# Minibinder variants against threonylcarbamoyl-AMP synthase

The target was threonylcarbamoyl-AMP synthase from Stenotrophomonas maltophilia.

Target sequence: MKELTLDSAVATLRAGGVIAYPTEAVWGLGCDPSHEAAVHMVLRLKQRPIEKGMILVAADLAQLEGWVRLQALPDARQRAVLASWPGANTWILPAGPRAQPWVTGEHSGIAVRISAHPLVAELCRAWGGPLVSTSANLAGEPPARRREELDPRLLRLLDGILDGETGGLAQPTPIRDALSGNVLRS

Starting binder: SAEDARLFAAIFKLGGEEAERLGKRLLEILAVNAELERKRAAEGKTRKQAIREKDDDNWYLEYDRQD

Structure prediction before any mutation:
């Protein structure tokens, strides 16, 4: 397992690697959402059915171009989504043409957020696009809030770690469906 | 499994050293997952139950159709 800089993290992600990095509440796992094998590796590592879909994190709205169809929402819903960002708010938005089945799962929408966490934003800017984001734990194990809580078995399966501190959020981000208004996670 | 076959197919499309590296990593992941399932079976827990109790990824809920 390798200690990453922003530059080596980008190289690792481009090669289909899976990395750990801190997020708002917990440590996350990330990979290139366009790299089919990499996303499947995360799904298999988490024992997550592909049908459930994945969350993408980005540094700004431009990075979500092609991934979401924000303009498919009523104007009031668009404003609510944009007003919540950058911030600890995950929205399910209508999926755009870049959103592949290994990210959307069986759903027509895609779960995304524009993160206010400084390291997440720096990583996404250096990468130049959105990243897969899920909690950095083996299936059925608790998520890690501090680096020393990361499971050594997990770390041996990763291609690197971008060190830093989680943002202090008490729980993972809420999730809301922007089209329906349904709350999926509060 | 169908998920594993799909993953191997995606890896094989890459070819060369990348496919070999990712294929070896997949085998390591499967071995760790098998060990986890064995331990949970010995403790009387299922994988599905354990995931729901500890994992923050259980956020898609099945929607009932609106009347």
């Amino acid at each position: 397992m390798k200690e990453l800089t922003l530059d080596s993290a980008v190289a690792t992600l481009r090669a289909g690697g899976v990395i750990a990095y801190p997020t708002e509440a917990v440590w996350g796992l990330g990979c290139d959402p366009s790299h089919e094998a990499a996303v499947h590796m995360v799904l298999r590592l988490k024992q997550r059915p592909i049908e459930k879909g994945m969350i993408l994190v980005a540094a700004d709205l431009a990075q979500l171009e092609g991934w979401v169809r924000l303009q498919a929402l009523p104007d009031a819903r668009q404003r609510a989504v944009l007003a919540s960002w950058p911030g600890a708010n995950t929205w399910i938005l209508p999926a755009g043409p870049r959103a592949q089945p290994w990210v959307t799962g069986e759903h027509s929408g895609i779960a995304v957020r524009i993160s206010a966490h400084p390291l997440v934003a720096e990583l996404c800017r250096a990468w130049g696009g959105p990243l897969v984001s899920t909690s950095a734990n083996l299936a059925g194990e608790p998520p890690a809030r501090r680096r020393e809580e990361l499971d050594p078995r997990l770390l041996r399966l990763l291609d690197g770690i971008l060190d830093g501190e989680t943002g202090g959020l008490a729980q993972p981000t809420p999730i809301r469906d922007a089209l329906s208004g349904n709350v999926l996670r509060s | 499994s169908a998920e594993d076959a799909r993953l191997f197919a995606a890896i094989f499309k890459l070819g060369g050293e990348e496919a070999e590296r990712l294929g070896k990593r997949l085998l390591e992941i499967l071995a760790v997952n098998a060990e986890l399932e064995r331990k949970r079976a010995a403790e009387g827990k299922t994988r599905k139950q354990a995931i729901r109790e500890k994992d923050d990824d259980n956020w898609y809920l099945e929607y009932d159709r609106q009347d």

However plausible, all structures and binding effects here were computed, not measured.

## Arg47Ser

Arg47Ser, in the binder's third helix, was predicted to boost binding slightly. Arginine had hydrogen-bonded to the target's Gln47, which serine hardly reached. Elsewhere, binder Ala50 met target Gly140 and binder Asp55 bonded to target Asn137, so the benefit may have been indirect. This mutant became the current lead.

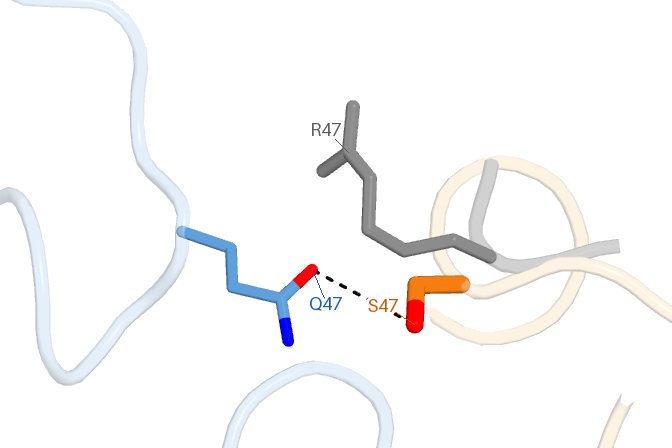
Arg47Ser beside target Gln47, with the old side chain gray, the new one orange and target residues blue. In every panel, a dashed line is a polar contact in that particular model; some don't hold up in repeat predictions, and the text doesn't count them.

## Asp57Tyr

Asp57Tyr, in a binder loop, was predicted to be tolerated, without benefit. Aspartate had hydrogen-bonded to the target's Thr134 and Arg48, whereas tyrosine lay against Lys46 and Arg48. Packing perhaps compensated for the lost bonds. The current lead stayed.

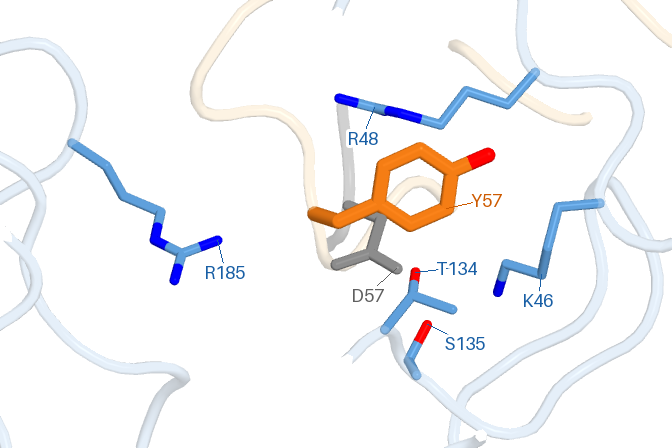
Asp57Tyr among target Lys46, Arg48 and Thr134.

## Leu22Tyr and Asp56Pro

The mutant pairing Leu22Tyr with Asp56Pro scored level with the current lead. In helix 2, tyrosine hydrogen-bonded to target Gly16 and His35, which leucine had only grazed. In the loop, proline exchanged target Pro172 for Ser135 and Asn137. Binder Glu18 lost its own bond to target His35, possibly offsetting a gain. Neither edit was kept.

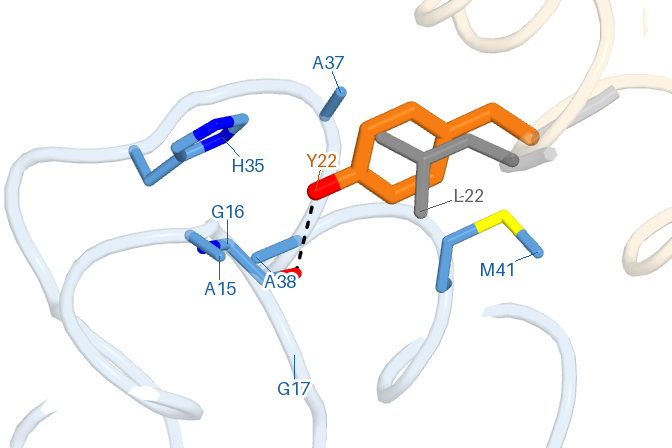
Leu22Tyr near target Gly16, His35, Ala37 and Met41.

## Leu7His and Tyr60Trp

With Leu7His and Tyr60Trp, the binder was predicted to bind slightly more weakly. Histidine, in helix 1, gained a hydrogen bond to target His40 but gave up leucine's contact with Met41. Tryptophan, in helix 4, covered target Arg48, Pro49 and Lys52, as tyrosine had. Neither edit could be blamed alone, and both were set aside.

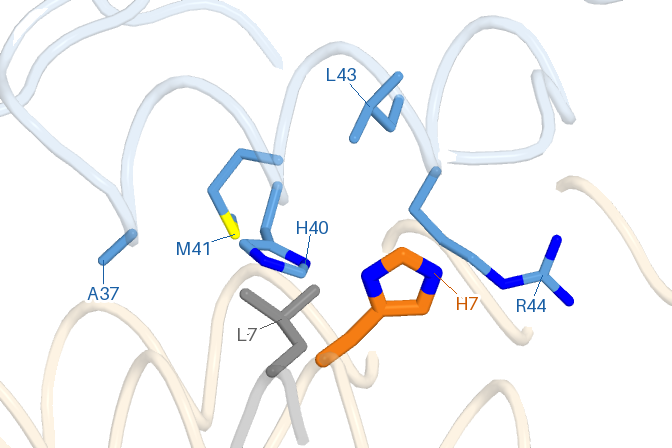
Leu7His beside target His40, Met41 and Arg44.

## Arg25Gln, Leu30Ile and Arg40Tyr

Three edits in helix 2, Arg25Gln, Leu30Ile and Arg40Tyr, left predicted binding about unchanged. The arginines' salt bridges to target Asp159 and Glu141 became hydrogen bonds, and isoleucine drew back from target Arg44. Neutral polar partners apparently sufficed for those acids, but the current lead remained.

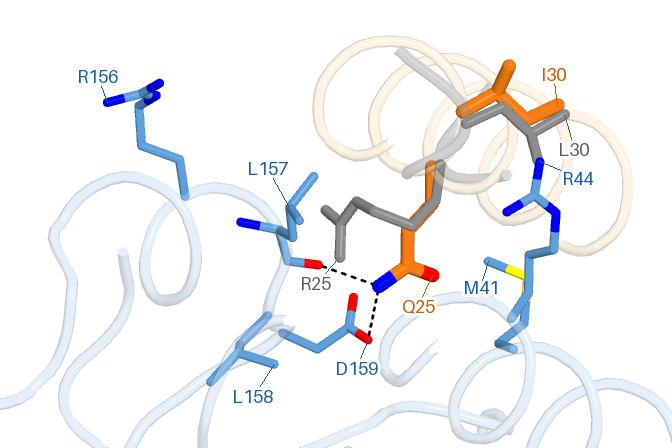
Arg25Gln and Leu30Ile with target Met41, Arg44, Leu157 and Asp159.

## Leu7His

On its own, Leu7His was predicted to be tolerated. Histidine again traded leucine's packing against target Met41 for a hydrogen bond to His40, seemingly an even exchange. That hinted that the earlier slight loss involved Tyr60Trp or the pairing. The current lead kept leucine.

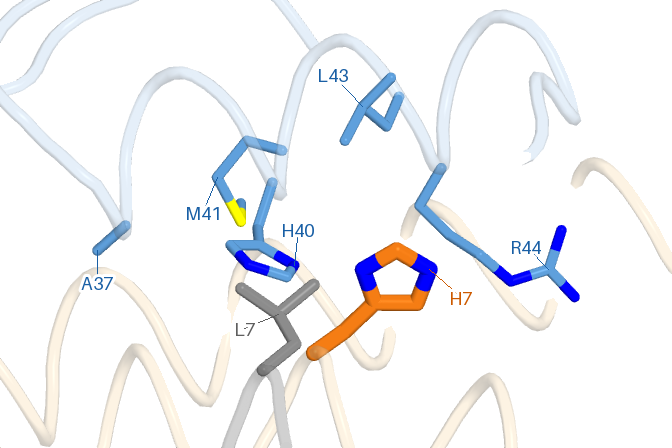
Leu7His facing target His40, Met41 and Arg44.

## Ile11Phe and Lys54Ile

The Ile11Phe and Lys54Ile mutant was expected to be neither a stronger nor a weaker binder. Both edits firmed up glancing contacts: phenylalanine in helix 1 with target Ala37 and Met41, and isoleucine in helix 3 with target Gly140 through Pro142. However, binder Leu7, Leu14 and Leu30 each lost a contact, suggesting that packing was merely redistributed. The edits were dropped.

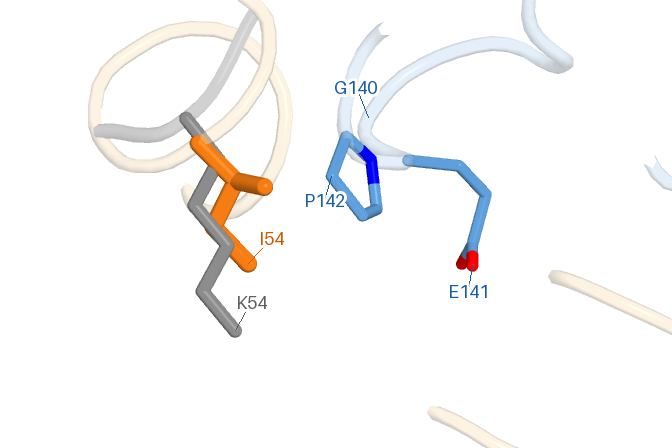
Lys54Ile alongside target Gly140, Glu141 and Pro142.

## Ile29Met

Ile29Met, in helix 2, was predicted to diminish binding. Both side chains touched the target's Met41, Arg44, Leu45 and Leu157, so their partners did not explain the loss. Branched isoleucine may have fitted better than flexible methionine, and nearby binder Leu26 also lost its hold on target Met41. Isoleucine stayed.

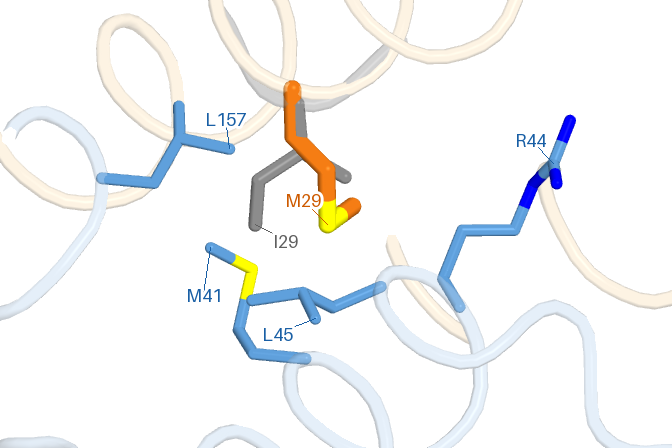
Ile29Met amid target Met41, Arg44, Leu45 and Leu157.

## Asp55Tyr

The loop edit Asp55Tyr scored about the same as the current lead. Aspartate's salt bridge to target Lys46 and hydrogen bond to Asn137 disappeared, and tyrosine made little contact. The binder shifted, bringing its Lys54 against target Glu141, which may have compensated. The edit was not retained.

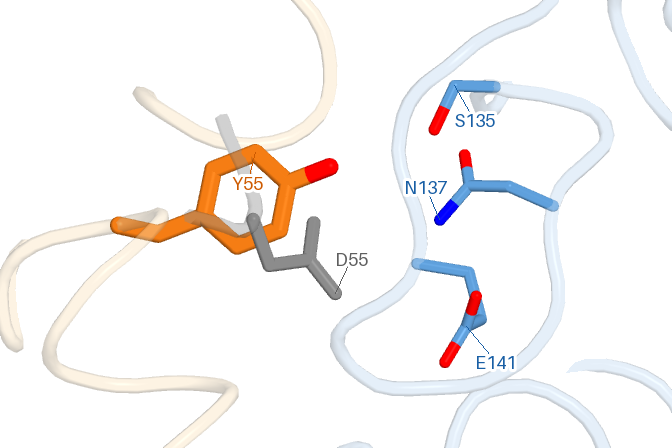
Asp55Tyr near target Ser135, Asn137 and Glu141, with the old binder laid onto the new pose.

## Ser47Met and Asp67Gln

Together, Ser47Met and Asp67Gln were predicted to be slightly advantageous. Where serine had only brushed target Gln47, methionine reached target Ala139. The binder's terminal residue had no stable contact in either form, although neighbouring Gln66 gained a hydrogen bond to the backbone of target Val183. Either edit could have helped, and both entered the current lead.

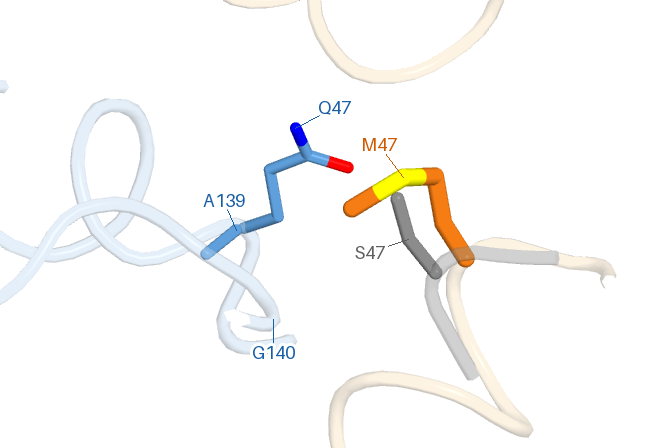
Ser47Met with target Gln47, Ala139 and Gly140.

## Leu7His, Leu30Ile and Tyr60Trp

The mutant combining Leu7His, Leu30Ile and Tyr60Trp was predicted to bind more tightly. Histidine left target Met41, bonded to His40 and now also touched Ile50, as did binder Glu3. Isoleucine preserved leucine's contact with target Arg44, while tryptophan added target Pro49 to tyrosine's partners, Arg48 and Lys52.

Each edit had appeared before without benefit, so the gain probably depended on their combination or on the changed background. All three joined the current lead.

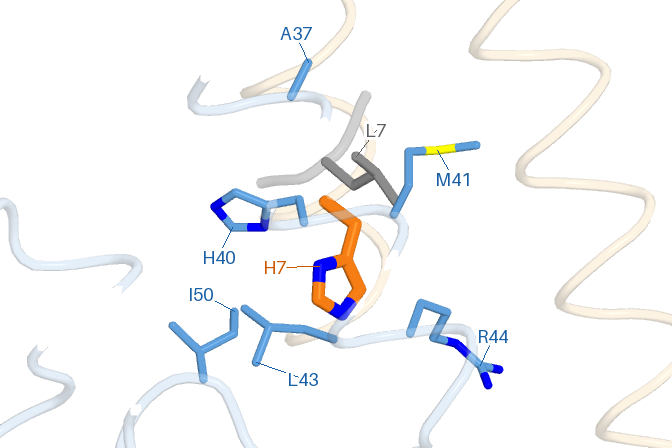
Leu7His among target His40, Arg44 and Ile50.

## Ile11Tyr, Trp59Val and Glu62Met

Ile11Tyr, Trp59Val and Glu62Met were together predicted to be severely damaging. In helix 4, tryptophan had spanned target Gly53, Met54, Ile55, Ile175 and Arg185; valine reached only Ile175 and Leu184. Binder position 62 switched from target Leu184 to Arg185, and position 11 remained marginal. Losing the large ring from a mostly hydrophobic site was the likeliest cause, though no mutant isolated it. None was kept.

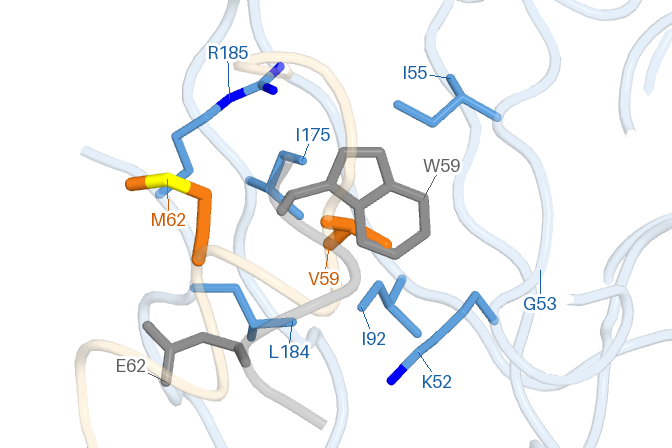
Trp59Val and Glu62Met near target Ile55, Ile175, Leu184 and Arg185.

## Trp60Tyr

The reversal Trp60Tyr made little difference to predicted binding. Either ring rested against target Arg48, Pro49 and Lys52, suggesting that tryptophan was not essential to the earlier gain. The current lead retained Trp60.

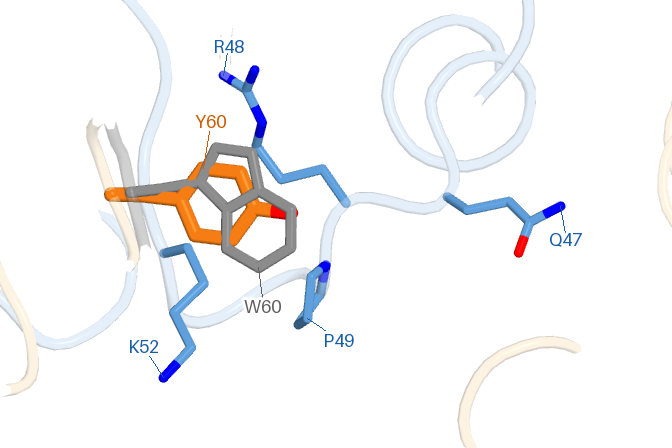
Trp60Tyr against target Arg48, Pro49 and Lys52.

## Asp56Pro

Asp56Pro alone gave what was expected to be a stronger binder. Proline kept aspartate's contact with target Pro143 and exchanged Pro172 for Asn137, while binder Ile51 and Asp55 engaged target Gly140. Proline restricts the backbone and may have steadied a useful loop shape. If so, Leu22Tyr or the earlier background had masked that benefit before. The edit was kept.

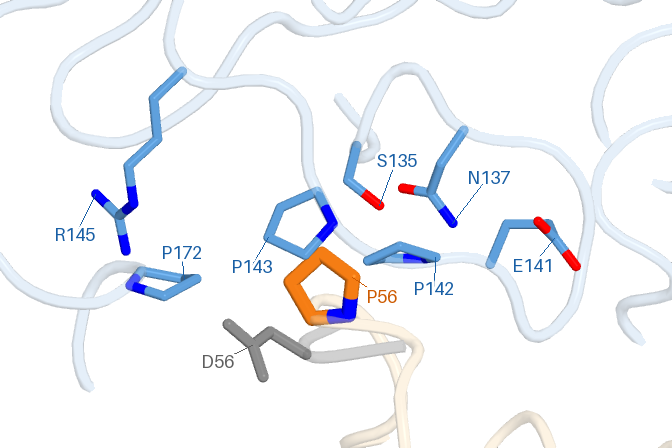
Asp56Pro among target Asn137, Pro143 and Pro172.

## What the predictions favored

The best design carried Leu7His, Leu30Ile, Arg47Met, Asp56Pro, Tyr60Trp and Asp67Gln, and was predicted to bind far more tightly than the start.

Its sequence: SAEDARHFAAIFKLGGEEAERLGKRLLEIIAVNAELERKRAAEGKTMKQAIREKDPDNWWLEYDRQQ

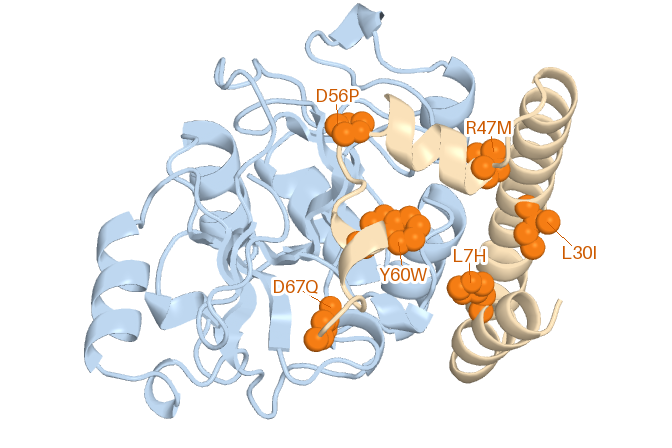
The whole complex, with the target pale blue, the binder pale orange and side chains differing from the start as orange spheres.

The predictions favored two apparent hydrophobic anchors on the binder: branched Ile29 against target Met41, Leu45 and Leu157, and, less certainly, bulky Trp59 against target Ile55 and Ile175. Proline suited loop position 56, and either tyrosine or tryptophan served at 60. His7, Ile30, Met47 and Gln67 were favored only in combinations.

Polar binder residues completed the modelled interface. Asp4 and Asn33, never varied, held target Arg44. Arg25 and Arg40 faced target acids, and Asp55 and Asp57 faced basic residues, although all four tolerated neutral replacements. The predictions argued against methionine at 29 and probably a small side chain at 59, and gave no reward for simply adding aromatic bulk at 55 or 57.